Engineer: The target is a FAS1-like dehydratase domain-containing protein from Chloroflexota, possibly just one domain of it.

Target sequence: MAAEELKEFIGRTVETSVFEVEKEPIRRFADAVGDMNPLYWDEEYARKSRHGSIIAPPGFISSLWFTGRSVKWGPRERTTESLGPPELMAALARAGYRRIIDTGIDYEFFQPVKAGDAISSTTVVRDIMERGKDTKVAFLITETTHTNQDGRVVAKARSTTIHQ

Starting minibinder: MKVEIKDYEIIDGILYIDLEVEDNDGNITEVELAVDLKKLEMESFEVWLKDKNGNVLDEKVAVYVVADPENGRVRVVAFDPDGDIHIFYLPV

Predicted complex (target, then binder):
Amino acid sequence: MAAEELKEFIGRTVETSVFEVEKEPIRRFADAVGDMNPLYWDEEYARKSRHGSIIAPPGFISSLWFTGRSVKWGPRERTTESLGPPELMAALARAGYRRIIDTGIDYEFFQPVKAGDAISSTTVVRDIMERGKDTKVAFLITETTHTNQDGRVVAKARSTTIHQ
Amino acid sequence: MKVEIKDYEIIDGILYIDLEVEDNDGNITEVELAVDLKKLEMESFEVWLKDKNGNVLDEKVAVYVVADPENGRVRVVAFDPDGDIHIFYLPV
């Protein structure tokens, strides 16, 4: 019963969001990581570049949920019952998995994020794997695809979370 | 939030960083980050916050460990859910 319910999520889109990318969040990230590349800072330099505009440094995309804020990722009331997409988290809880004990994330970058982009971020469940006899854990594999307003993929993130 | 590096050490080219996050309710989350200094350019981590009972909250701190070899150090950058940025420099 629980394992069948979890398997129904495989292939399902569980989250979507849209962030408008602005120059100030880009500069805040670049400043924080110490990257003074003029492509992130100098509008005239960036305009004359092959990109035509300010771009974000690699890794900026992983900060979108608190540097670029959307309604989905805005300020939240705290709860121990809401650990990610509600329907998926509720299904994990019904299967006996009530907490996350580890996470990992890998990125693949395809092209720069530009100031002025509207980035659509769509998360799909790729797999849910249950392991163990006495102490059961669930591995949740998700993939988030970040796509710009032209329909081009700018980045993909593959996340592994371990639920217990 | 308060973010603090409690200690760090280098063992066989691996930099170990003991990070502590205290949220606005006083809850403490502790994590040890590890990076291979020989390969380091920038590594990212997600530090999921915990309540007072150890339950994982739907809140995280994004941490970037960035090589700064020209200055003989590593830069550690933490972005917290309040929108604050915390920067530390670790001589290496």

Analyst: Every structure and binding outcome discussed here is a computational prediction, not a measurement.

Engineer: What happens when the binder takes D23A, L49Q, D80Q and P81K together?

Analyst: Predicted affinity drops sharply, and the variant has no reliable placement on the target. Of the original residues, only Asp80 keeps even a light contact, with target Phe66, so the contacts don't explain the loss. The starting design remains our template, the best so far.

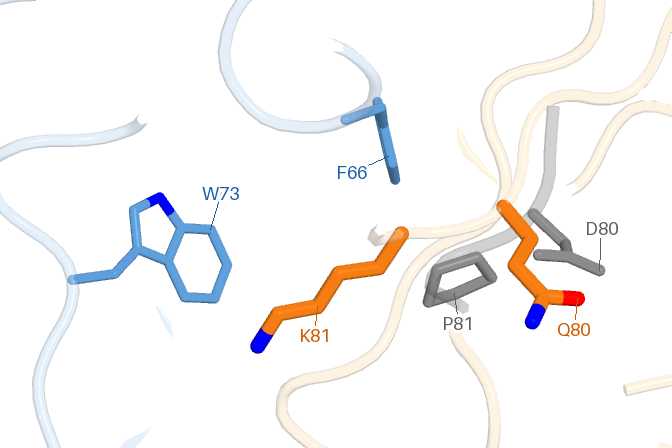
P81K and D80Q near target Phe66 and Trp73, with old side chains gray, new ones orange and target residues blue. Only one of the repeated predictions is pictured each time, with dashes for its possible hydrogen bonds; some don't hold up in repeat predictions, and the text doesn't count them.

Engineer: What about I11E, M42Q, D58G and V66I?

Analyst: The modelled interaction gets weaker, so the template stays. Binder Met42 rests against target Val33, which the more polar Gln42 only grazes, while Ile66 keeps its own Val33 contact. Position 58 trades a faint contact with target Arg76 for one with Leu83. The binder shifts, and its Phe79 leaves target Phe66. Poorer hydrophobic packing may be responsible, but no swap is isolated.

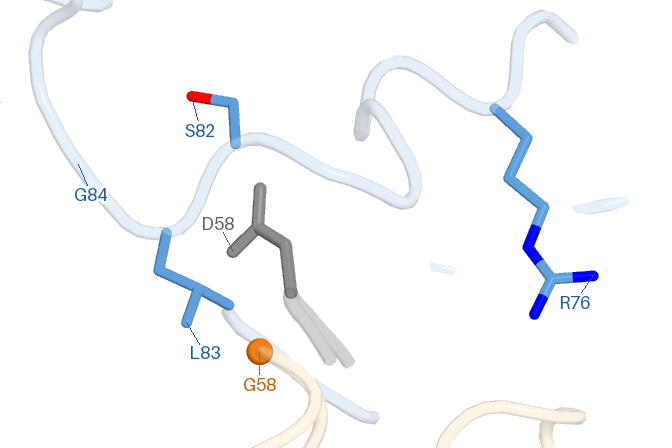
D58G with target Arg76, Ser82, Leu83 and Gly84.

Engineer: And Y64F alone?

Analyst: That is predicted to be neutral and isn't kept. Binder Tyr64 lies against target Phe29 and hydrogen-bonds to Ser62. Phenylalanine loses that bond but, in a shifted pose, touches target Phe29, Gly59, Ser62 and Ser63. The hydroxyl seems dispensable here.

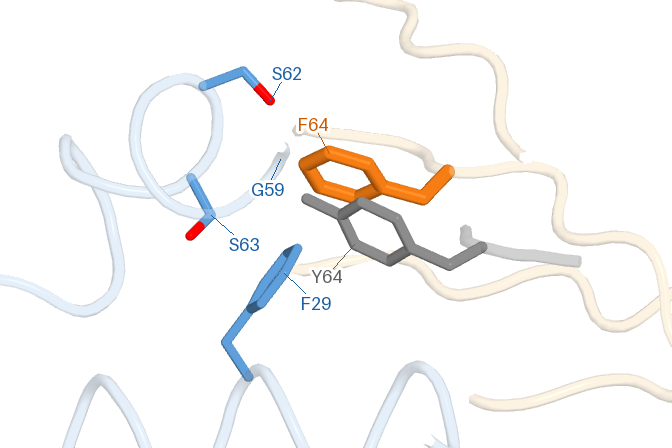
Y64F among target Phe29, Gly59, Ser62 and Ser63.

Engineer: How does the combination of Y8S, E46N, N55K and A62S fare?

Analyst: Predicted affinity is about the same, and the template stands. Binder positions 8 and 55 make no lasting contact, 46 still only brushes the target, and Ser62 meets target Phe66 as alanine does. Binder Ile85 loses target Arg28 with no evident net cost.

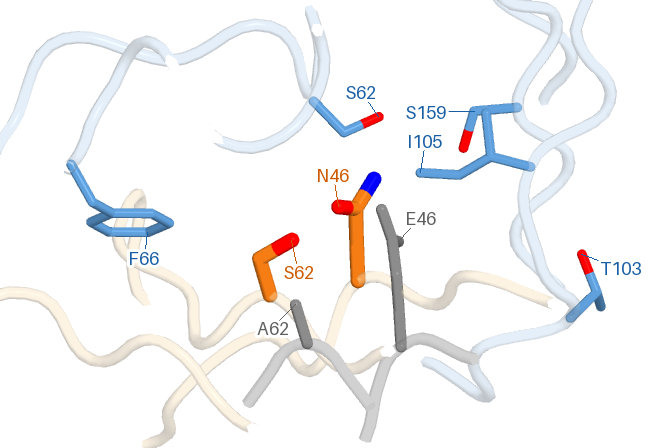
E46N and A62S with target Ser62, Phe66, Thr103, Ile105 and Ser159.

Engineer: What does R75L do?

Analyst: It is predicted to be strongly deleterious, leaving no dependable binding pose. In the template, binder Arg75 hydrogen-bonds to the backbone of target Ala32 and leans on Val33. Leucine's side chain cannot donate that bond, which probably removes an anchor.

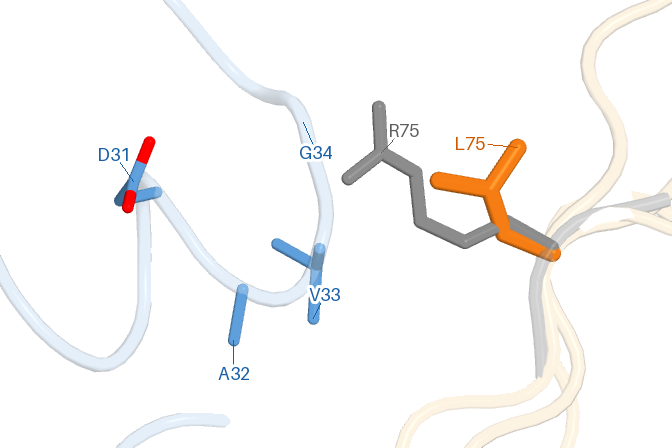
R75L, overlaid on the earlier design's pose, beside target Asp31, Ala32, Val33 and Gly34.

Engineer: Suppose R75L comes with N27H, V56I and L57A?

Analyst: Predicted affinity is again far lower, with the pose uncertain. The three added positions have no persistent target contacts in the template, and losing binder Arg75 could account for the result by itself. Neither variant is kept.

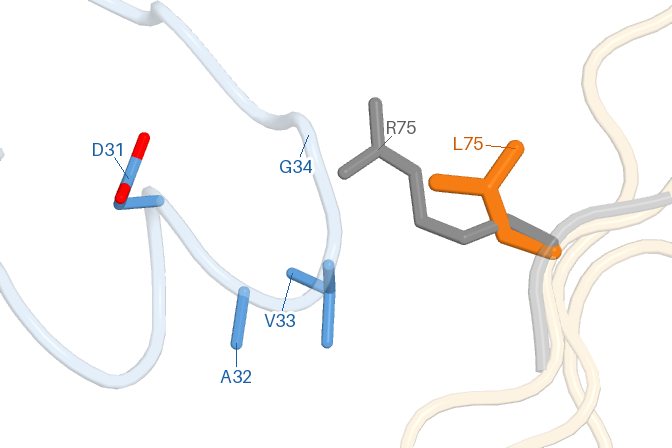
R75L in this variant, superposed on the earlier pose, with target Asp31 through Gly34.

Engineer: What about F79R?

Analyst: The modelled interaction gets much weaker, with no trustworthy pose, so phenylalanine stays. Binder Phe79 nestles among target Phe29, Ala32, Phe66 and Thr67. Arginine would bring a charge into that largely nonpolar patch, where shedding its water is probably costly.

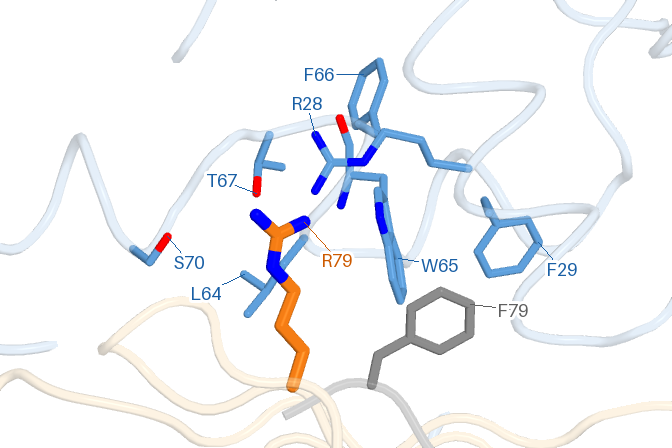
F79R with target residues including Arg28, Phe29, Phe66 and Thr67.

Engineer: And V77F?

Analyst: Predicted affinity decreases steeply, and the binder has no clear placement. Its Val77 sits against target Ala32, and an aromatic ring may be too large for that spot.

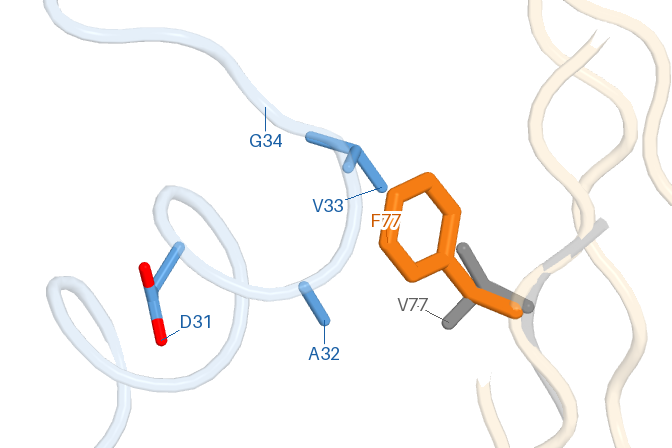
V77F, laid onto the earlier pose, near target Asp31, Ala32, Val33 and Gly34.

Engineer: How does V77M compare?

Analyst: It too is predicted to be strongly deleterious, with an unresolved pose. Methionine is flexible but still longer than valine, so both results suggest little room against target Ala32. The template keeps Val77.

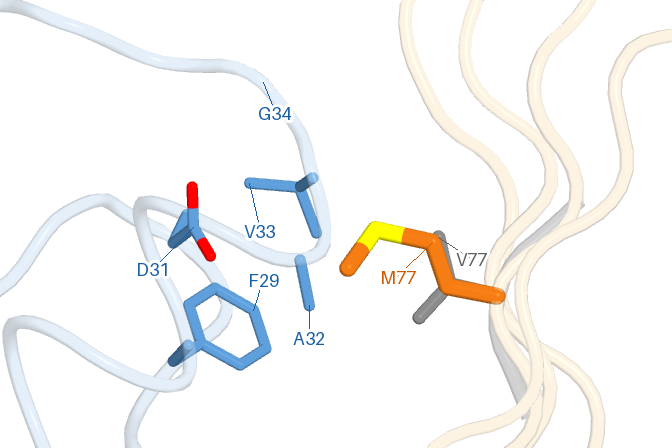
V77M, laid onto the earlier pose, near target Phe29 and Asp31 through Gly34.

Engineer: What comes of V31R?

Analyst: Predicted affinity increases greatly, and this variant becomes the template. Binder Val31 has no lasting target contact, whereas arginine reaches target Ile100 and Asp102 and forms a salt bridge with the latter. Binder Ser44 also gains a hydrogen bond to target Tyr107. A long, positively charged side chain seems to suit this strand, offering both packing and a partner for the aspartate.

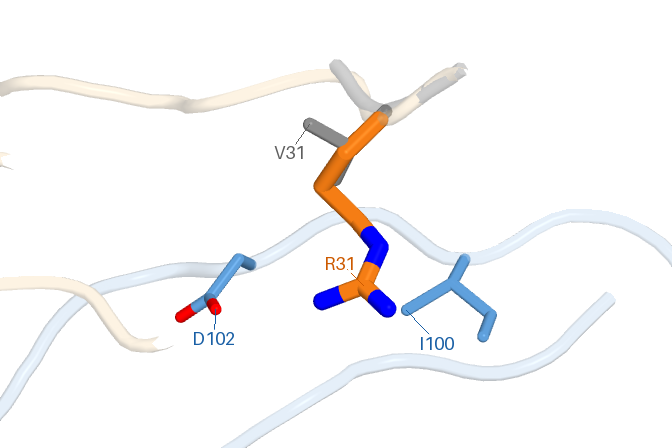
V31R with target Ile100 and Asp102, the old binder laid onto the new pose.

Engineer: On that template, what does D80H do?

Analyst: The modelled interaction gets far weaker, so Asp80 stays. The aspartate only skims target Phe66, and histidine only skims Leu64, but the whole binder shifts. Its Tyr64 gains a hydrogen bond to target Ser62, while its Arg31 stops packing against target Ile100 and Asp102, and its Glu32 loses a salt bridge to target Arg99. Those distant losses may explain the drop, though the cause of the shift is unclear.

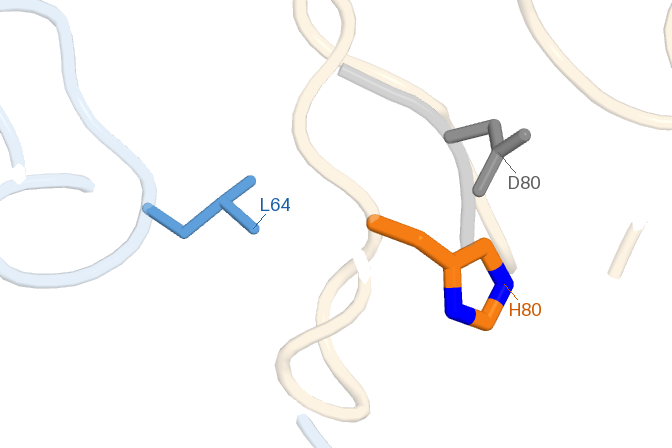
D80H beside target Leu64.

Engineer: And V61I?

Analyst: Predicted affinity is essentially unchanged, and valine stays. Neither side chain at binder position 61 keeps hold of the target.

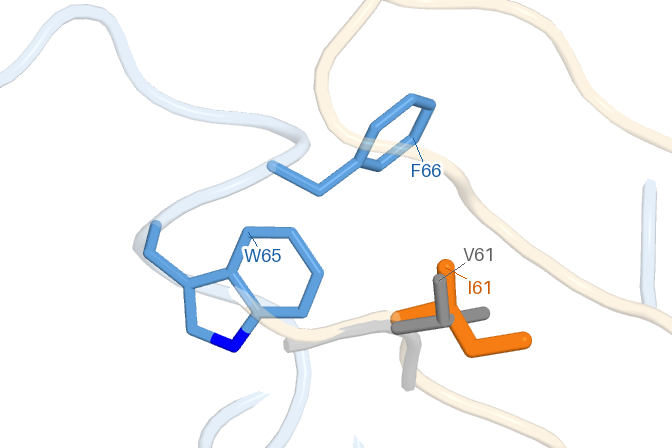
V61I with target Trp65 and Phe66.

Engineer: What about V56I by itself?

Analyst: This swap is predicted to be neutral and isn't carried forward. In the current template, binder Val56 touches target Met89 from a loop. Isoleucine also reaches Pro86, to no apparent advantage.

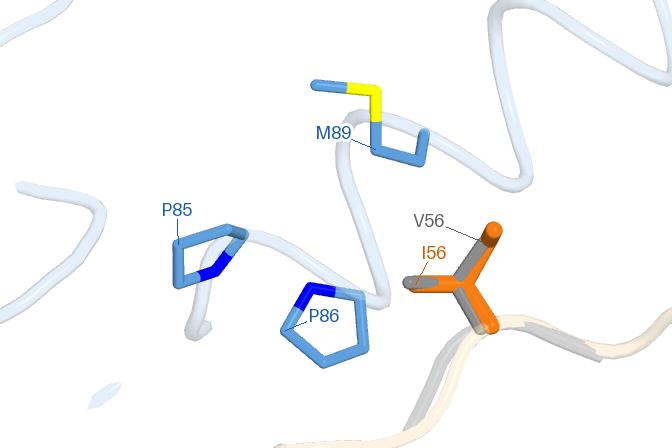
V56I near target Pro85, Pro86 and Met89.

Engineer: How does E43K turn out?

Analyst: Predicted affinity is higher, making this the new template. Binder Glu43 only grazes target Thr103, Gly104 and Ile105. Lysine settles against Gly104 and forms a salt bridge with target Asp106, so the reversed charge probably complements this strand better. The gain comes despite two lost salt bridges, binder Arg31 to target Asp102 and binder Asp58 to target Arg78.

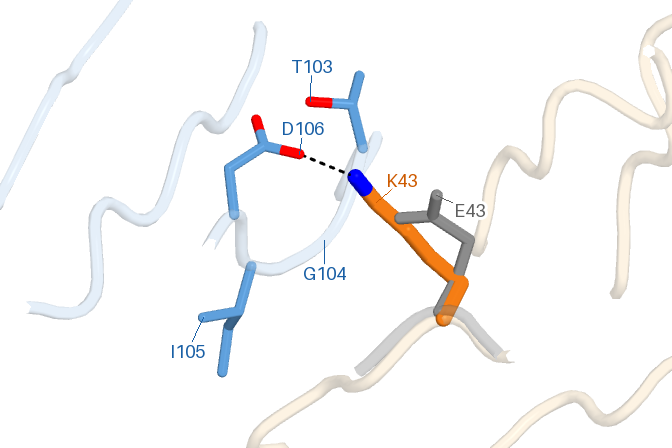
E43K along target Thr103, Gly104, Ile105 and Asp106.

Engineer: What happens with E32T, S44A, K50F and N53D?

Analyst: Together they are predicted to be beneficial, and all four enter the template. Binder Thr32 gives up glutamate's salt bridge to target Arg99, but keeps the backbone hydrogen bond to Asp102, adds one to Ile100 and touches Ile101. Threonine favors strands, which may help this pairing.

Binder Ala44 loses serine's hydrogen bond to target Tyr107, yet still contacts Ile105 and Tyr107 and keeps its backbone bond to Ile105. Binder Phe50 makes a hydrophobic contact with target Met89 that lysine lacks, while position 53 stays out of contact. No swap can be credited individually.

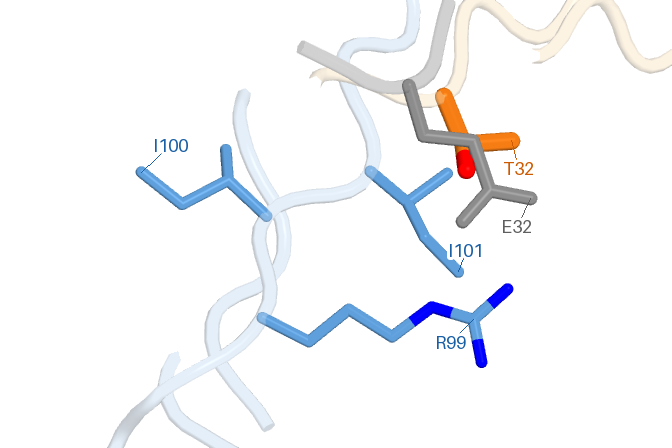
E32T beside target Arg99, Ile100 and Ile101.

Engineer: And V56A?

Analyst: The modelled interaction holds about steady, so the template is unchanged. Binder Val56 now touches target Pro85, Pro86 and Met89, and alanine keeps the latter two. Elsewhere, binder Arg75 gains contact with target Val33. Given the isoleucine result, size seems to matter little at position 56.

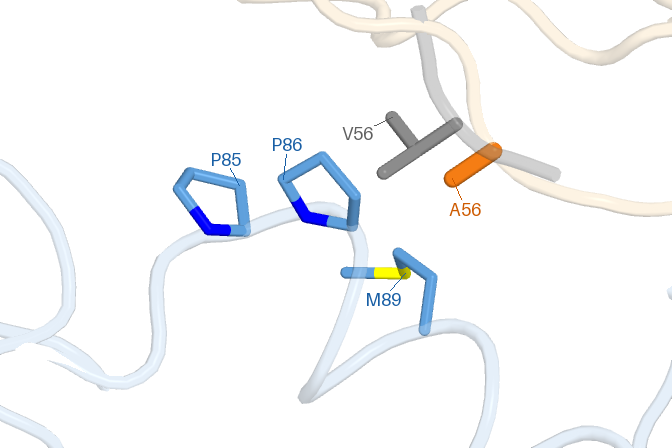
V56A near target Pro85, Pro86 and Met89.

Engineer: Which design comes out best overall?

Analyst: The one carrying V31R, E32T, E43K, S44A, K50F and N53D. Its predicted affinity is far higher than the starting design's, and its interface is modelled with confidence.

Final sequence: MKVEIKDYEIIDGILYIDLEVEDNDGNITERTLAVDLKKLEMKAFEVWLFDKDGNVLDEKVAVYVVADPENGRVRVVAFDPDGDIHIFYLPV

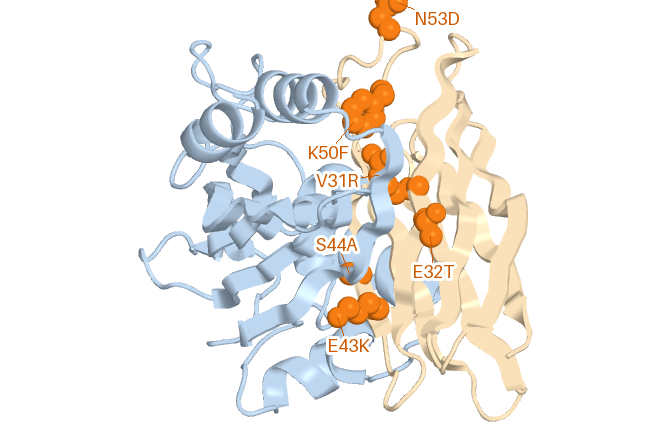
The final complex, with the target pale blue, the binder pale orange and side chains that differ from the start as orange spheres.

Engineer: So what does this target want from a binder?

Analyst: The predictions favor engaging two regions. Along the target strand from Ile100 to Tyr107, binder Thr32, Ala34 and Ala44 make backbone hydrogen bonds, and Phe45 adds packing. Long, positively charged side chains suit binder positions 31 and 43, near target Asp102 and Asp106, although only Lys43 retains its salt bridge in the final model.

Around target Phe29, Ala32, Val33 and Phe66, they favor close nonpolar packing: binder Phe79, a compact Val77, either Tyr or Phe at 64, and probably Met42. Binder Arg75 adds a hydrogen bond to the target Ala32 backbone. At the edge, binder Phe50 and a tolerant position 56 cover target Met89.

On the binder, the predictions argue against leucine at 75, longer side chains at 77, arginine at 79 and histidine at 80, where even a lightly contacting residue can alter the whole pose.